# Reading a minibinder interface on a minor capsid protein

The target is a minor capsid protein, or possibly one domain of it.

Target sequence: MDFMERLKDNINSLPDLPMKLTLGYLTAKDSLVLYALPGGQVIREYYDGVKDQSLNYEIGIKTKDQQKANATLWQIQTHLEQVEELISKDSSFQFQKLRVSNKPFLSDQDEQGFFIYLLDITADLTTLKK

The binder is an 88-residue minibinder.

Starting sequence: SALMDRARSALRALLIAVNNDDDDDDEDVKEALEDFLELASRLSDDEFRRLFRSFFAENADEEDLYYFAEELAEAYDRYLYRSSRSSQ

Folding the sequences together gives this model.
């Protein structure tokens, strides 16, 4: 399913992001990432294996500039609240809705002085059975 | 916690099994997955999210790990869904 790729490209269309968002996990350097979380729900399953489901995702930013970390995630949240459509390139999902489940929050500060801020989102999708 | 340590070890065993999958029937991968999912189902949501973040951050150099993590999150959700239906 190419939902994360479509969401990544959508977020990276923002003109003022301080760094490119990548699919993956926070590294030892300044990074902005998107990854899946567990805890989704199957709302409805159809006889052909198609499902209506809610899937959880997390956007993380790591940087020594705390104001930048917080401001970047708020910029992303404000953008995502206006997203009405994401279109799969391989017909693996149909987009229904994107919701913010947790507003930007400080998750951790590492021993090297990096701040880690997180933003949690839930995607309501119709997906094909694998 | 002891449960967290067991779950982390099972997750490492699963990743090893996936990386060494040269078997024709992949039964070792299926068994390792079921072992991990049973342990993970006993964690709170917060505990599992912390396990998930910490394990994959340790291996963050592999960009393809986000696909493995996505598949694992979906497998966990199916496991819980299947388990709740079986107890009814």

The site spans several of the target's strands, including Y35, A36, L37, V42, Y57 and E58. Beside them lie a helix bearing M4 and E5, a loop running through L23, G24 and Y25, and another made of P38, G39 and G40.

The binder meets this surface mainly with helices 3 and 4. From helix 3, F48 and F52 rest on target P38, R49 on L37 and F56 on Y25, while R53 forms a salt bridge with E58. From helix 4, Y66 and E70 lie against target M4, A73 and Y76 against P38, and Y81 against V42, while D77 hydrogen-bonds to the backbone of G39 and G40.

Every structure here is computed, and every verdict on binding comes from a prediction of the interface, with nothing measured. Each mutant is made from the running best and compared with it.

## 1. Y66T

What happens when Y66T replaces an aromatic residue in helix 4 with a small polar one?

Result: The edit is predicted to be harmless, but brings no gain. Tyrosine lies against target M4 and L23. Threonine keeps those contacts and adds a hydrogen bond to the backbone of target G24, which may offset the loss of ring surface. The starting design remains the running best.

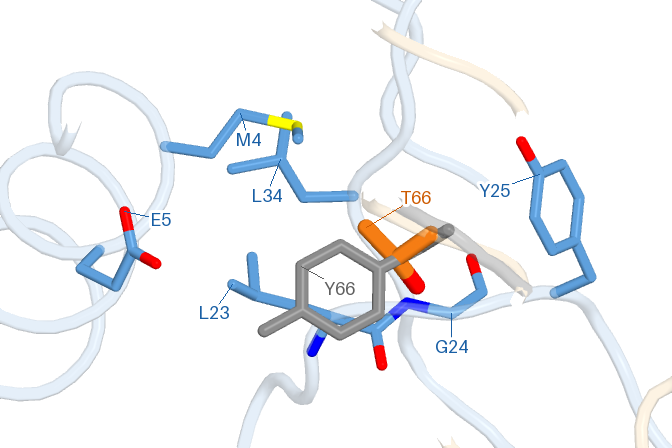
Y66T near target M4, L23 and G24, with the old side chain in gray, the new one in orange and target residues in blue. In every panel, a dashed line is a polar contact in that particular model; the text follows the consensus of the predictions, so the two can differ.

## 2. F56L

How does F56L fare, trading a ring in helix 3 for an aliphatic side chain?

Result: This mutant comes out ahead in the prediction. Phenylalanine touches target Y25, whereas leucine reaches both Y25 and Y35. Binder A57 also settles against Y25 and F52 against target L37, although binder Y67 loses its hydrogen bond to target E5. The smaller, more flexible leucine probably fits the tyrosines better and lets the helix sit closer. F56L is carried forward.

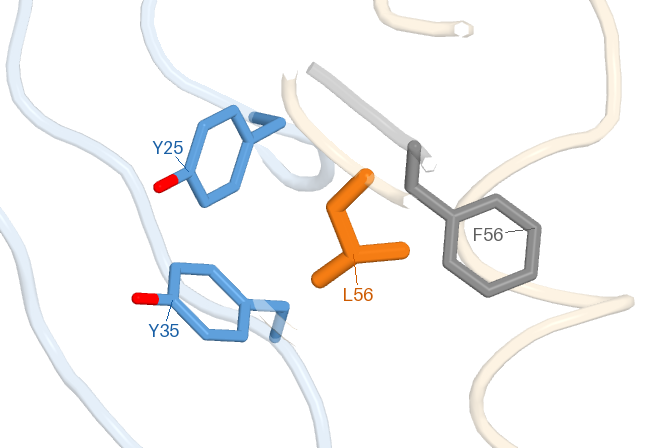
F56L beside target Y25 and Y35.

## 3. L56I

What does the model make of L56I, which swaps leucine for its isomer?

Result: It predicts a large loss. Leucine sits against target Y25 and Y35, but with isoleucine the binder cannot be placed with confidence. The two are equal in size and similarly hydrophobic, so shape is the likely cause. Isoleucine branches at the beta carbon, next to the backbone, which restricts how it can lie on a helix. L56 stays.

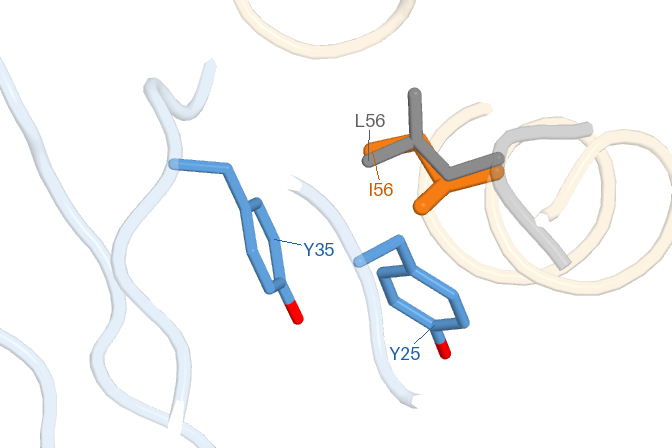
L56I with target Y25 and Y35.

## 4. Y66F

What follows when Y66F removes the tyrosine's hydroxyl?

Result: The mutant is less likely to bind, by the model. Phenylalanine touches target M4 and L23 just as tyrosine does, and binder R53 even gains a salt bridge with target D120. The contacts do not explain the decline. A hydroxyl, which threonine also has, may be of some use in this version of the interface. Y66 is retained.

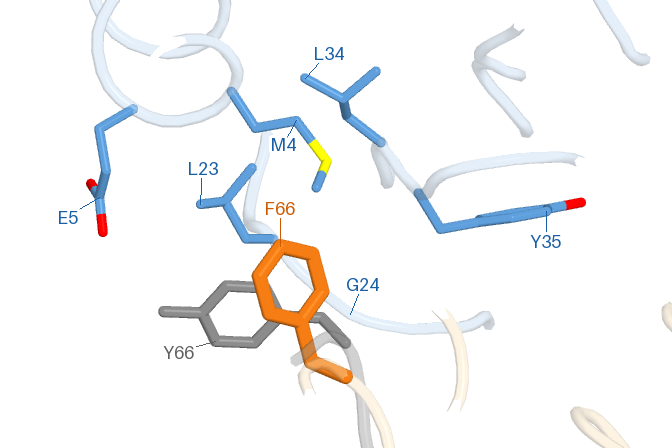
Y66F among target M4, E5, L23 and G24.

## 5. A57F

How does helix 3 respond to A57F, a ring in place of a methyl group?

Result: The calculation strongly disfavors it. Alanine lies against target Y25, and with phenylalanine no reliable arrangement of the complex emerges. Aromatic rings can stack well, but they need space, and the present fit probably leaves too little. The running best keeps A57.

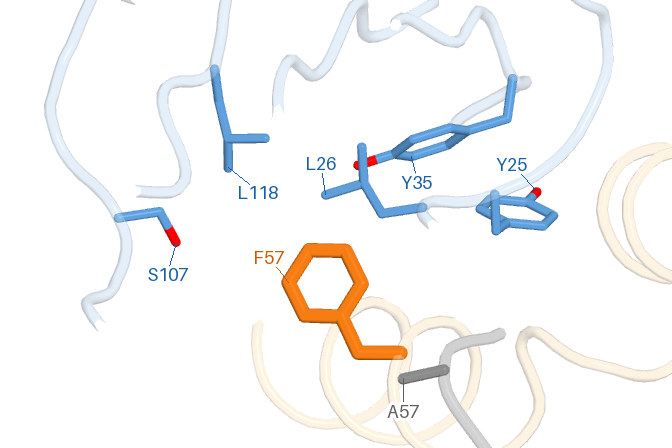
A57F near target Y25, L26 and Y35.

## 6. R49V

What comes of R49V, which turns a long, charged side chain in helix 3 into a short, nonpolar one?

Result: A predicted gain. In the running best, arginine lies along target L37 and forms a salt bridge with D120. Valine gives these up and only grazes target P38, while binder D77 gains contact with that proline. An exposed salt bridge is often worth little, because water competes for both charges, and removing the arginine's bulk may let the binder settle around the loop. The running best now carries R49V/F56L.

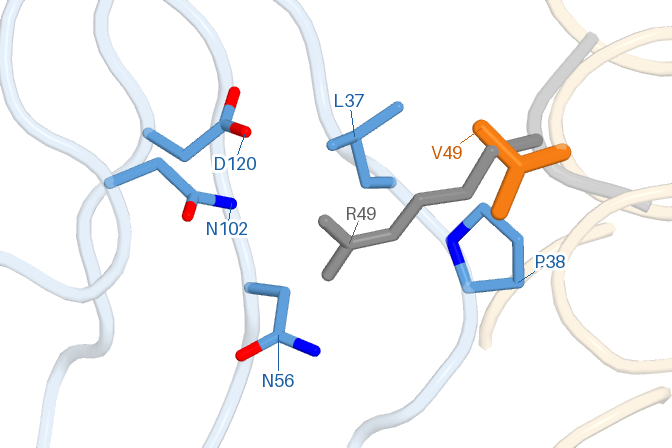
R49V with target L37, P38 and D120.

## 7. Y66F

With V49 in place, how does Y66F fare?

Result: It again falls behind in the prediction. The ring keeps target M4 and L23 and now reaches G24, and binder R53 again pairs with target D120. Added contacts evidently do not guarantee a better prediction, and these leave the loss unexplained. Tyrosine stays.

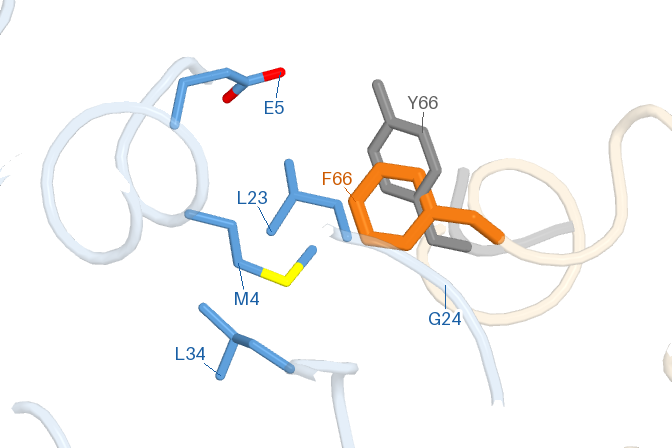
Y66F beside target M4, L23 and G24.

## 8. L56I

What does L56I do in the R49V background?

Result: The edit is predicted to be very harmful. Leucine's contacts with target Y25 and Y35 give way to a complex the model cannot settle on. The repeat supports the inference that this position depends on leucine's particular shape. The running best is unchanged.

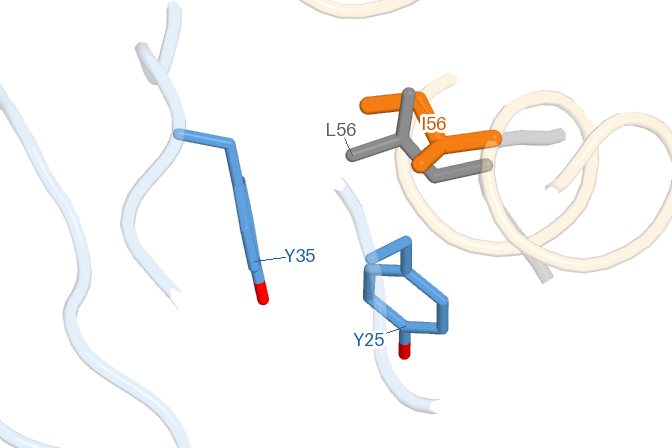
L56I next to target Y25 and Y35.

## 9. A57M

How does A57M fare, bringing a long but flexible side chain to helix 3?

Result: This mutant lands far behind in the prediction. Alanine touches target Y25, whereas methionine finds no consistent partner on the target. Binder D77 also loses its contact with target P38, which suggests that the extra length disturbs how this binder sits. Alanine is kept.

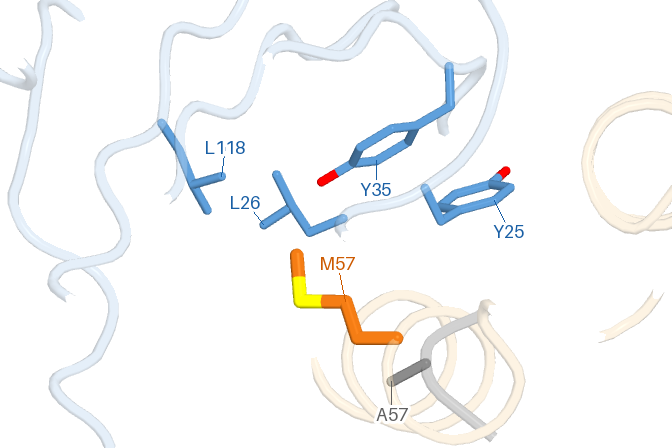
A57M near target Y25, L26, Y35 and L118.

## 10. A57I

And A57I, with a shorter, branched side chain?

Result: The model finds it much less likely to bind. Alanine's contact with target Y25 is replaced by an uncertain placement of the whole binder. A ring, a flexible chain and a branched chain have now all fared badly, so limited room in the current arrangement is a plausible common cause. A57 remains.

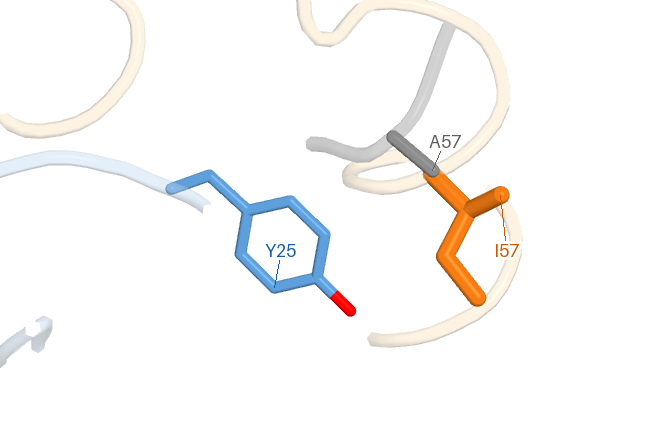
A57I beside target Y25.

## 11. A73M

What happens when A73M lengthens a side chain in helix 4?

Result: A large predicted loss. Alanine touches only target P38, while methionine spreads across A36, L37 and P38. Binder V49 gains contact with the proline, but binder F52 loses it. The methionine may be crowding F52 out of a more valuable position. The edit is dropped.

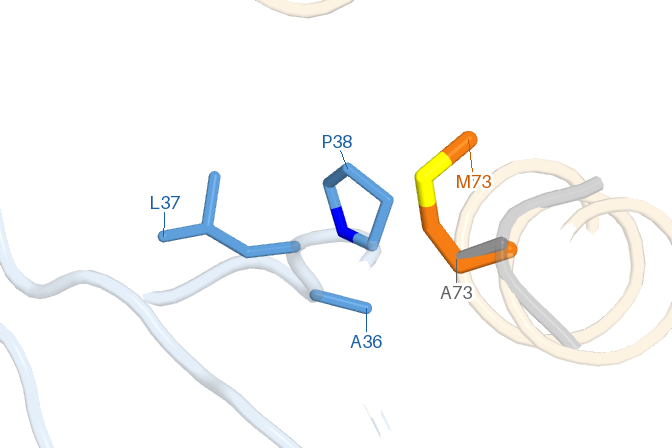
A73M with target A36, L37 and P38.

## 12. F52V

What is the effect of F52V, a smaller hydrophobic residue in helix 3?

Result: It is heavily disfavored by the calculation. Phenylalanine covers target L37 and P38, and with valine the model finds no convincing way to dock the binder. Proline packs well against aromatic faces, and valine probably lacks the reach and surface to substitute. This agrees with A73M, where F52 also parted from the proline. F52 stays.

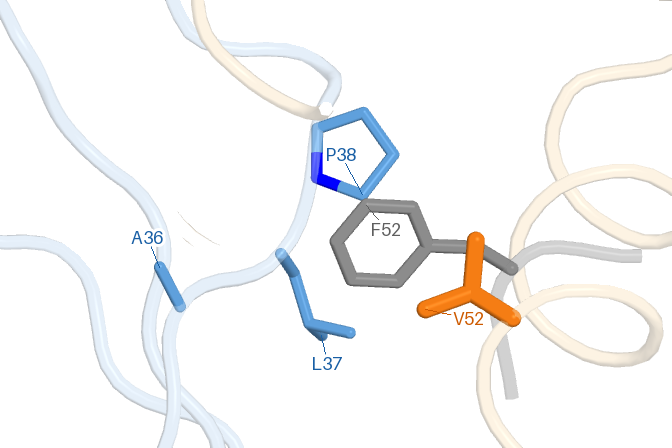
F52V near target A36, L37 and P38.

## 13. F48A

One helical turn away, what does F48A do by cutting a ring back to a methyl group?

Result: The mutant comes out far ahead in the prediction. Phenylalanine rests on target P38, which alanine only brushes. Contacts shift elsewhere too. Binder F52 leaves target L37, and binder A73 and D77 leave P38. Meanwhile binder E70 gains packing and a hydrogen bond with target Y57, and binder R82 forms a salt bridge with target E45.

The ring may have been propping the binder in a less favorable position, so that removing it lets helix 4 engage the target's strands. F48A joins R49V/F56L in the running best.

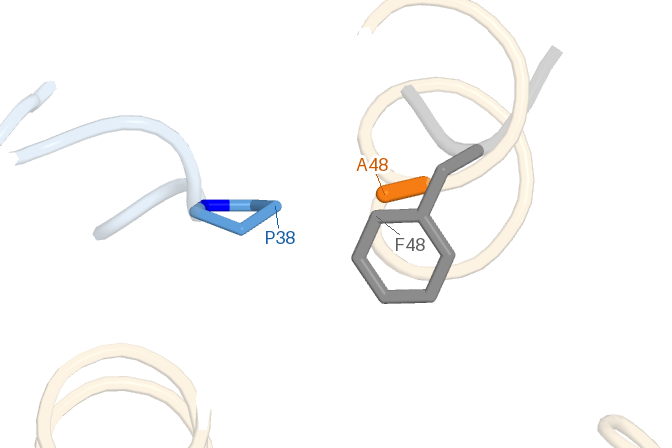
F48A beside target P38.

## 14. Y66F

With A48 in place, what does Y66F do?

Result: This time the edit is predicted to be neutral. Tyrosine now hydrogen-bonds to target E5 as well as touching M4 and L23. Phenylalanine loses that bond, keeps the packing and adds G24. The hydroxyl is therefore dispensable here, perhaps because the interface is better supported elsewhere. With no gain on offer, Y66 stays.

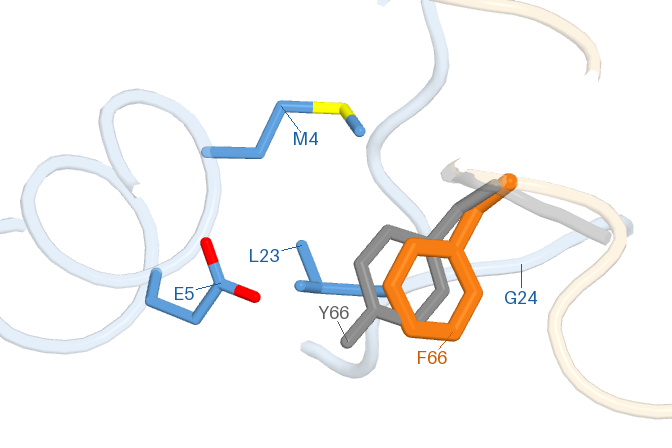
Y66F among target M4, E5, L23 and G24.

## 15. E70K

How does E70K, a charge reversal in helix 4, fare?

Result: The calculation favors neither version. Glutamate lies against target M4, A36 and Y57 and hydrogen-bonds to Y57. Lysine keeps M4 and bonds to the backbone of target M1 instead. Binder R78 also goes from a close approach of like charges with target K51 to packing against it. These changes may cancel, and they suggest that the bond to Y57 alone does not account for the predicted gain from F48A. E70 is retained.

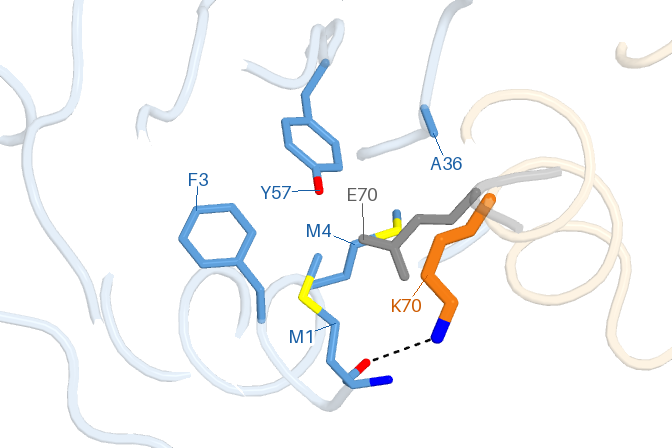
E70K with target M1, M4, A36 and Y57.

## 16. A57M

What does A57M do in the F48A background?

Result: It is predicted to be harmless. Methionine now lies against target Y25, as alanine does. The same edit was a large predicted loss with F48 present, so the shifted interface probably makes room for it or better absorbs its cost. It adds nothing, and A57 stays.

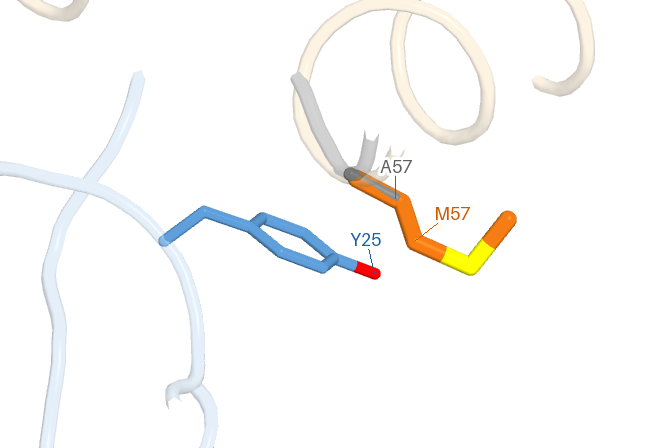
A57M next to target Y25.

## What this target wants from a binder

The best design overall carries F48A/R49V/F56L and comes out far ahead of the start in the prediction, with a confidently modelled interface.

Final sequence: SALMDRARSALRALLIAVNNDDDDDDEDVKEALEDFLELASRLSDDEAVRLFRSFLAENADEEDLYYFAEELAEAYDRYLYRSSRSSQ

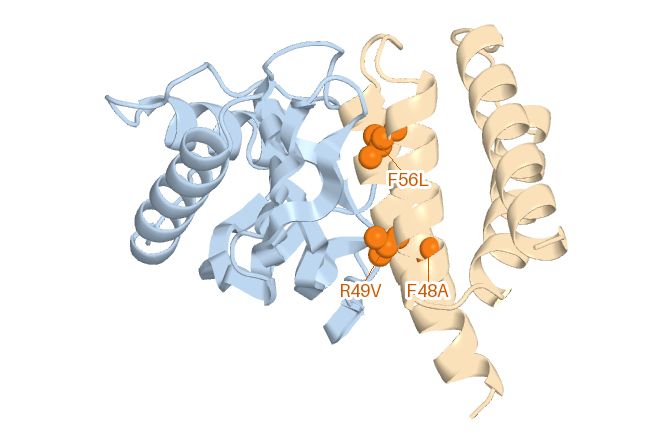
The final complex, with the target in pale blue, the binder in pale orange and the side chains that differ from the start as orange spheres.

Around target L37 and P38, the predictions favor a well-placed ring with little bulk beside it. Keep binder F52 on the proline, with alanine at 48 and 73 and valine at 49, which touches L37 in the final model. Against target Y25 and Y35, they favor leucine at binder position 56, with alanine at 57 as the dependable neighbor.

Near target M4, the predictions are more permissive. Tyrosine at binder position 66 is never bettered, though threonine matches it in the starting design, and position 70 accepts glutamate or lysine.

The remaining support comes from binder positions that no mutant tests. Y76 rests on target P38, Y81 on V42, and D77 bonds to the backbone of G39 and G40. Salt bridges join binder R53, E71, E74 and R82 to target E58, K130, K51 and E45, respectively.

The predictions disfavor isoleucine at binder position 56, valine at 52 and methionine at 73. They also disfavor larger residues at 57 and phenylalanine at 66 while F48 is present, although A57M and Y66F become neutral once it is gone. Above all they favor fit over bulk: every edit carried forward makes a side chain smaller, and the value of an edit can depend on those already made.